# Mutating a nanobody against a BrnT family toxin

The target was a BrnT family toxin from Pseudomonadota. The site on it combined strands, loops and a short helical stretch bearing aromatic side chains.

Target sequence: MPKIDYGHTTFEWDDAKNASNKLKHKVSFEAALTVFFDQNHLTQTDFVKDAEQRWRTIGMAENTLILFIGHLVYDDDGTEVIRIITARKATAHERKEYYGNH

Starting nanobody: EVQLQESGGGLVQAGGSLRLSCAASGRTFSYPAMGWFRQAPGKEREFVAEINMLNGATYYADSVKGRFTISRDNAKNTVYLQMNSLKPEDTAVYYCAAKDILTNRWAYWGQGTQVTVSS

Structure prediction before any mutation:
């Protein structure tokens, strides 16, 4: 499982999930993580599954696509971890949400 | 755990220059953005400049465009604000700030460094 560190935050994912996400949505998790560096990205709680809080982040990747990212957030020994579960192009509604907040 | 420390403030004549530094504790590339804000007595804190820590893009308040330059030392956890053509209106406490990558909000703040521009 790759880990990419940015200070107190680590990005991680399952390699098999990244591969299937690329096939299904044509978006790699490597590209998706650049959304977190968009000055206008939006992060919100989404839903709870199996006692785990799921999060959604909408923002512009470096390749200029507006993406939706489903992810977890947890603490690993003082390090914030963002675990990417899914990434895809934002829907029209999600793009409206993105532009309406800036 | 995130600590920001400003330096380089002081007294300067109008038309002069100062360079502020901000040292960030932690790993290299620890924040999606770092920036500078300022607050004059009796006024609200206002944005001055921002740098994207991934790609280096910069953004400035209109009041400082062309006079101030934000930059980063990639070899160190340090950002700078070069302030040229200073005016008395630039007198303020200058704060270094960093964004939290999850919330995308300015969450980490330094103690501030005083800049005073005399006429």
């Amino acid at each position: 499982m790759p880990k990419i560190d940015y200070g107190h935050t680590t990005f991680e994912w399952d390699d098999a999930k990244n591969a299937s996400n690329k096939l299904k949505h044509k978006v790699s998790f490597e590209a998706a993580l650049t959304v977190f560096f968009d000055q206008n990205h939006l992060t919100q709680t989404d839903f709870v599954k199996d006692a785990e809080q799921r999060w959604r982040t909408i923002g512009m990747a470096e390749n200029t696509l507006i993406l939706f990212i489903g992810h977890l957030v947890y603490d690993d020994d003082g390090t914030e971890v963002i675990r990417i579960i899914t990434a895809r192009k934002a829907t029209a509604h999600e793009r409206k949400e993105y532009y309406g907040n800036h | 755990e995130v600590q920001l420390q400003e330096s380089g403030g002081g007294l300067v004549q109008a038309g002069g220059s100062l360079r502020l530094s901000c040292a960030a504790s932690g790993r290299t590339f620890s924040y999606p953005a770092m920036g500078w804000f300022r607050q004059a007595p009796g006024k609200e804190r206002e944005f001055v400049a921002e740098i994207n820590m991934l790609n280096g893009a910069t953004y400035y308040a209109d009041s400082v465009k062309g006079r101030f330059t934000i930059s980063r030392d990639n070899a160190k956890n340090t950002v700078y604000l070069q302030m040229n053509s200073l005016k008395p209106e630039d007198t303020a406490v200058y704060y270094c700030a960093a964004k939290d990558i999850l919330t995308n909000r300015w969450a980490y703040w330094g103690q501030g460094t005083q800049v005073t521009v005399s006429s």

Numbering runs sequentially along each chain, not by an antibody scheme. Structures and effects on binding were all computational calls, based on how a predicted interface was rated, and none was measured. Each step mutated the best design so far, initially the starting nanobody.

## Step 1: F29->S and L54->G

The pair F29->S in CDR1 and L54->G in CDR2 was predicted to weaken binding greatly. F29 had only grazed target G7, but L54 had rested against target T34, F37 and E62. Glycine leaves no side chain for such packing, a possible cost in this background. The variant had no reliable pose.

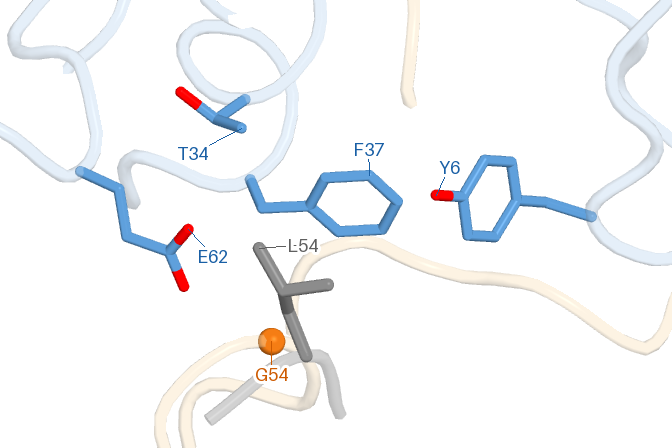
L54->G near target Y6, T34, F37 and E62, with the old side chain gray, the new one orange and target residues blue. Only one of the repeated predictions is pictured each time, with dashes for its possible hydrogen bonds; the text goes by what most predictions agree on, which may be fewer bonds.

## Step 2: P32->N and L54->G

Combining P32->N in CDR1 with L54->G was predicted to impair binding severely. Both original residues had leaned on target F37, so that ring's nonpolar partners changed together. No dependable pose emerged to show what replaced them.

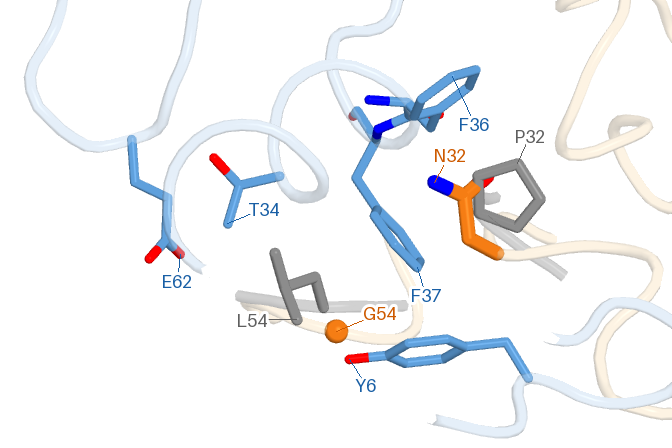
P32->N and L54->G, overlaid on the earlier pose, near target F36, F37 and E62.

## Step 3: N52->D and Y59->I

Two CDR2 mutations, N52->D and Y59->I, were predicted to weaken binding. N52 had hydrogen-bonded to the backbone of target F37, and Y59 to target Q39. The new placement was uncertain, but aspartate lacks asparagine's donor group, which may have mattered.

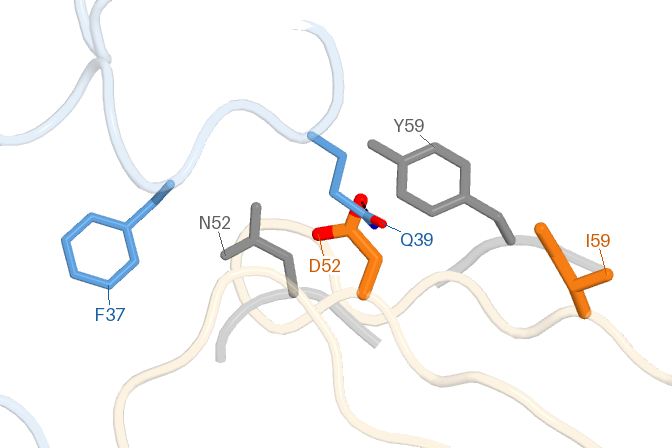
N52->D and Y59->I beside target F37 and Q39.

## Step 4: N52->R, Y59->F and L102->I

Binding was predicted to weaken with N52->R, Y59->F and, in CDR3, L102->I. L102 had packed against target T43 and V73, its backbone bonding to T43. Isoleucine branches nearer the backbone, arginine far outreaches asparagine, and phenylalanine lacks tyrosine's hydroxyl. With the pose unresolved, none could be singled out.

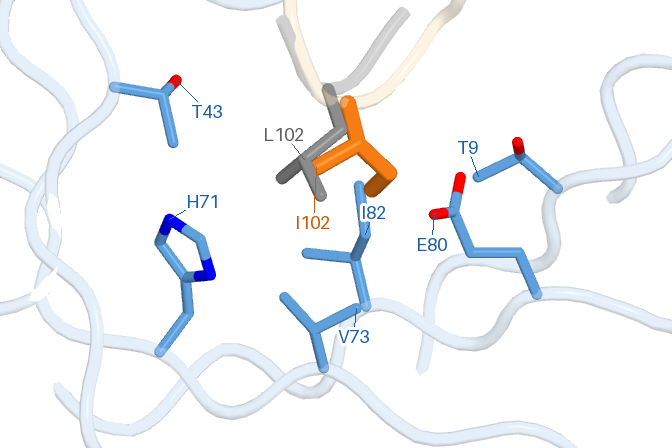
L102->I, overlaid on the earlier pose, among target T43, H71 and V73.

## Step 5: F29->S, L54->G and D100->A

Together, F29->S, L54->G and D100->A were predicted to impair binding heavily. D100, in CDR3, had made no lasting target contact. Removing its charge did not rescue the pair from step 1, and the complex stayed poorly defined.

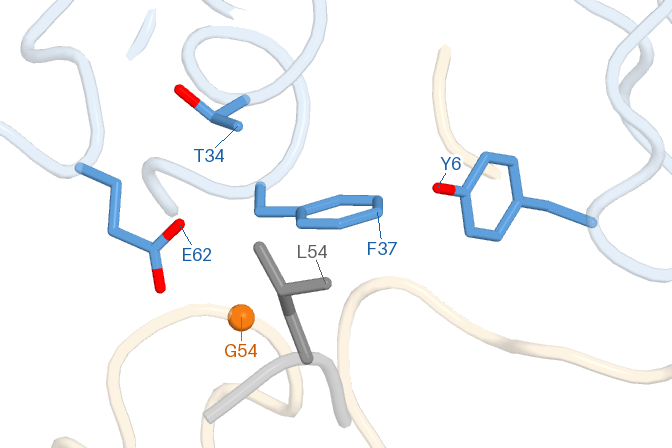
L54->G beside target Y6, T34, F37 and E62.

## Step 6: F29->Y, D100->N and L102->F

The set F29->Y, D100->N and L102->F was predicted to weaken binding sharply. Of the original residues, only L102 had made substantial contact. A rigid ring might fit poorly against target T43 and V73, though no trustworthy pose confirmed this.

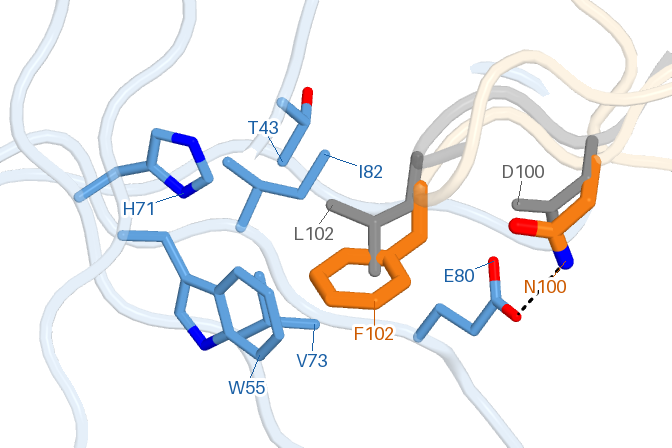
L102->F and D100->N, with target T43, W55, H71 and V73.

## Step 7: R27->E, F29->L and L102->R

With R27->E, F29->L and L102->R, binding was predicted to weaken greatly. R27, in CDR1, had just brushed target T79, and F29 was similarly peripheral. The variant found no settled placement, perhaps because a charged arginine suited the surface at target V73 less than leucine had.

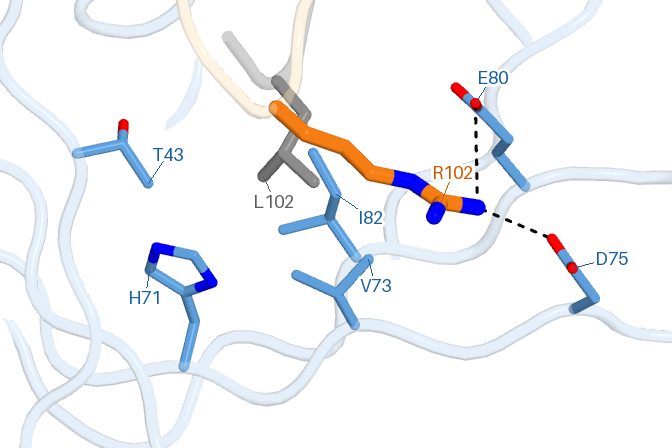
L102->R among target T43, V73, D75 and E80.

## Step 8: Y59->L and L102->W

Pairing Y59->L with L102->W was predicted to impair binding severely. Leucine could not keep tyrosine's hydrogen bond to target Q39, and tryptophan brought much more bulk to the position facing target T43 and V73. Without a credible pose, crowding remained a guess.

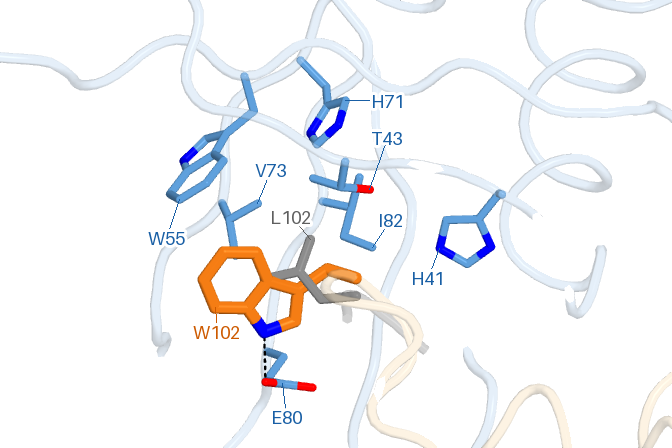
L102->W among target H41, T43, W55 and V73.

## Step 9: Y31->S, P32->G and L54->G

A large weakening of binding was predicted for Y31->S, P32->G and L54->G. All the original residues had met target F37, though Y31, in CDR1, only lightly. The replacements removed nonpolar surface and probably loosened both loops, and the pose became uncertain.

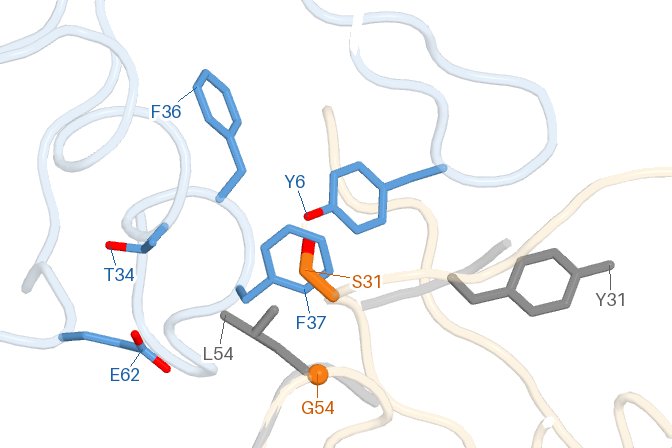
Y31->S and L54->G, overlaid on the earlier pose, near target Y6, F36 and F37.

## Step 10: R27->H, S30->D and L102->A

The mutations R27->H, S30->D and L102->A were predicted to weaken binding greatly. R27 had been marginal, while S30, in CDR1, had lain against target Y6. Aspartate added charge there, and alanine offered little to pack against target V73. Either might explain the lack of a firm pose.

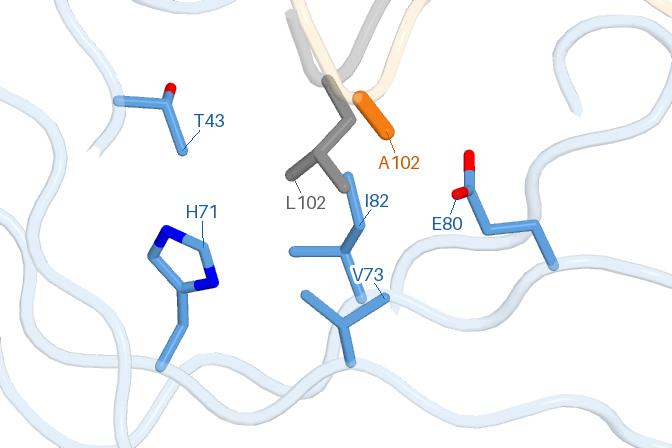
L102->A, overlaid on the earlier pose, near target T43, V73 and I82.

## Step 11: P32->S and Y59->V

Making P32->S with Y59->V was predicted to strengthen binding greatly, and this became the best design so far. S32 kept proline's packing on target F37 and added a backbone hydrogen bond to target Q39. Unlike proline, serine has a backbone NH to donate, which may have helped. V59 gave up tyrosine's hold on Q39 and made no steady contact.

Elsewhere, binder S30 gained a hydrogen bond to target E80, binder N55 gained one to target E62, and framework N77 settled against target H8. Credit belonged to the pair, since neither mutation was tried alone.

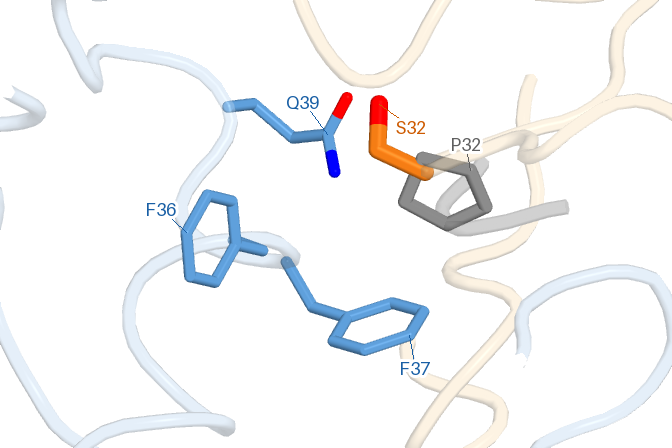
P32->S beside target F36, F37 and Q39.

## Step 12: F29->S, L54->G and N55->D

On this new background, F29->S, L54->G and N55->D were predicted to improve binding, and all were carried forward. S29 skimmed target H8, as F29 had. G54 only grazed target Y6, G7 and F37, where leucine had packed on Y6, T34, F37 and E62. In CDR2, D55 traded a hydrogen bond to target E62 for a nearby like charge.

The binder also lost T28's packing on H8, S32's on F37 and K99's bond to the Q39 backbone. These contacts did not explain the gain. Yet F29->S and L54->G had fared badly in step 1, so their effect apparently depended on the surrounding sequence.

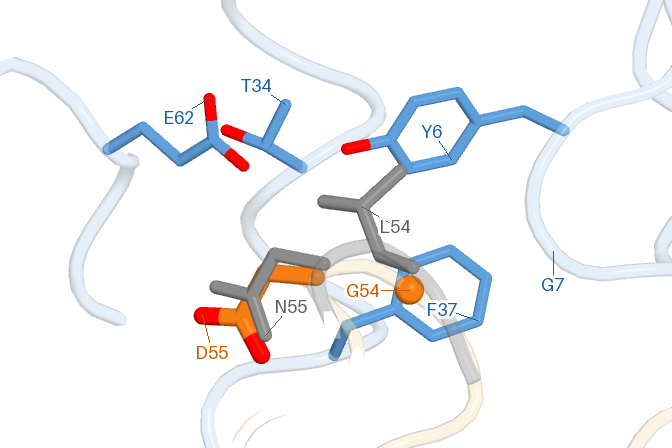
L54->G and N55->D near target Y6, F37 and E62.

## Step 13: I101->V and N104->Y

In CDR3, I101->V and N104->Y were predicted to impair binding severely. I101 had packed on target T9, F36 and F37, and N104 had hydrogen-bonded to the backbone of target Q39 and H41. Valine shortens the nonpolar reach, and tyrosine cannot mimic a compact amide. Either may have cost the variant its defined pose.

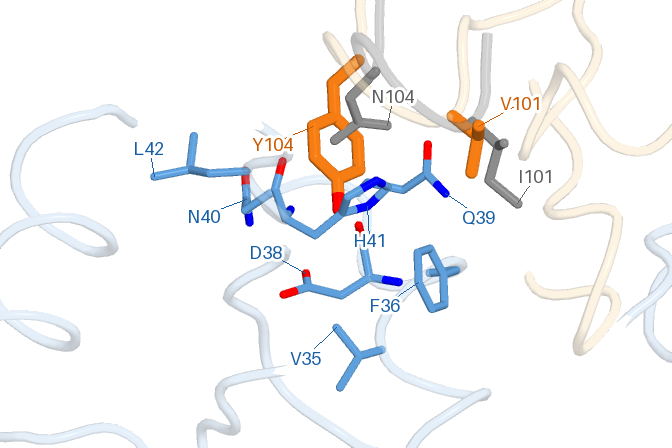
I101->V and N104->Y, overlaid on the earlier pose, near target F36, Q39 and H41.

## Step 14: T28->H, S32->A and M53->F

Binding was predicted to weaken greatly with T28->H, S32->A and M53->F. In CDR1, T28 had formed a backbone-to-backbone bond with target G78 and packed on T79, whereas histidine merely brushed G78 and E80. A32 lost the bond to target Q39. In CDR2, F53 retained methionine's contact with target F37 but not H8. Binder Y31 gained contacts with target H8 and T9, apparently too little to compensate.

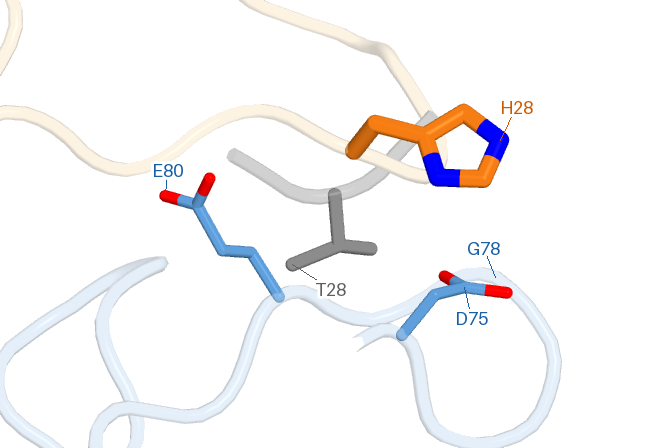
T28->H near target D75, G78 and E80, with the old binder overlaid on the new pose.

## Step 15: G54->F and I101->L

The pair G54->F and I101->L was predicted to weaken binding markedly. F54 packed on target Y6, T34 and F37, and L101 kept isoleucine's contacts while adding target F11. However, the pose shifted. Binder S30 left target E80 to bond with Y6 and T9, and binder M53 lost target F37. The added packing may have come at the expense of the overall fit.

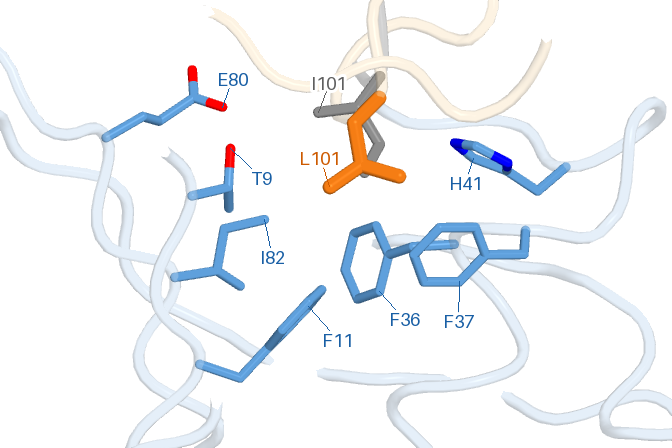
I101->L among target T9, F11, F36 and F37.

## Step 16: A33->P and L102->I

Introducing A33->P and L102->I was predicted to impair binding greatly, and no convincing pose remained. A33, in CDR1, had lightly touched target Q39. Proline might have strained the backbone beside S32, while isoleucine might have altered the fit against target T43 and V73.

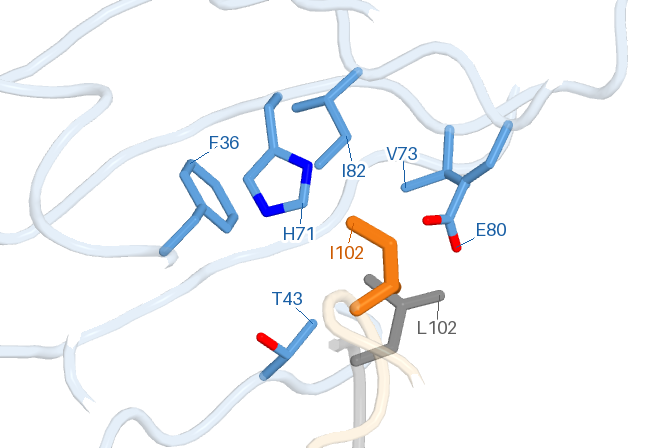
L102->I among target T43, H71, V73 and I82.

## Step 17: S32->Y and G54->P

Together, S32->Y and G54->P were predicted to weaken binding severely. S32 had bonded through its backbone to target Q39, and G54 had skirted target Y6, G7 and F37. A bulky ring and a rigid proline may have distorted these loops, but the placement was too doubtful to tell.

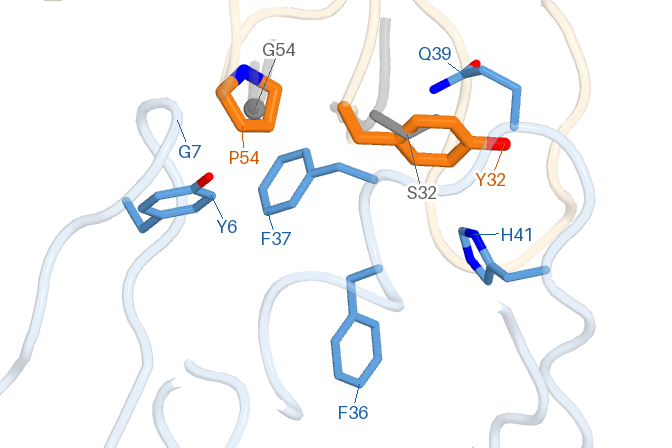
S32->Y and G54->P, overlaid on the earlier pose, near target Y6, F37 and Q39.

## The resulting design

The best design overall came from step 12 and carried F29->S, P32->S, L54->G, N55->D and Y59->V. It had a confidently modelled interface and was predicted to bind far more strongly than the start.

Its sequence: EVQLQESGGGLVQAGGSLRLSCAASGRTSSYSAMGWFRQAPGKEREFVAEINMGDGATVYADSVKGRFTISRDNAKNTVYLQMNSLKPEDTAVYYCAAKDILTNRWAYWGQGTQVTVSS

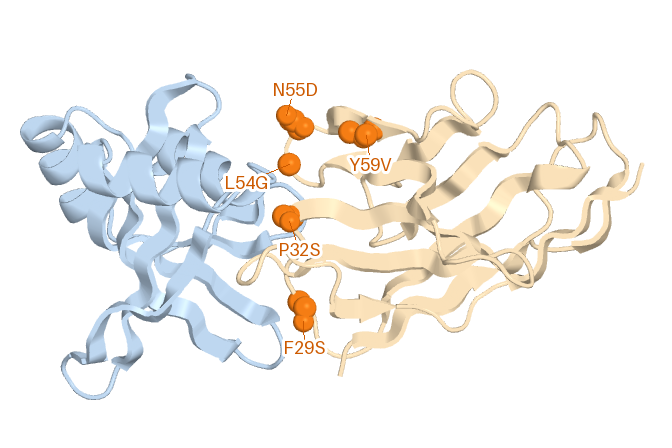
The whole complex, with the target pale blue, the binder pale orange and side chains that differ from the start as orange spheres.

## What this target wants from a binder

The predictions favored a CDR3 with branched nonpolar side chains: I101 against target T9, F36 and F37, and L102 against target T43 and V73. Their backbones bonded to target H41 and T43, while the binder's N104 amide and K99 secured the target loop around Q39.

In CDR1, they favored small polar residues, with T28 at target G78 and T79, S30 at E80 and S32 at Q39. In CDR2, N52 supplied an amide for the backbone of target F37, and flexible, nonpolar M53 covered target H8 and F37. Glycine at binder position 54 was favored only alongside the other retained mutations, and tyrosine at 59 was dispensable.

The predictions argued against replacing N52, I101, L102 or N104, adding bulk at 32, or placing proline at 33 or 54. Those mutations always came with others, so these cautions remain inferences about combinations.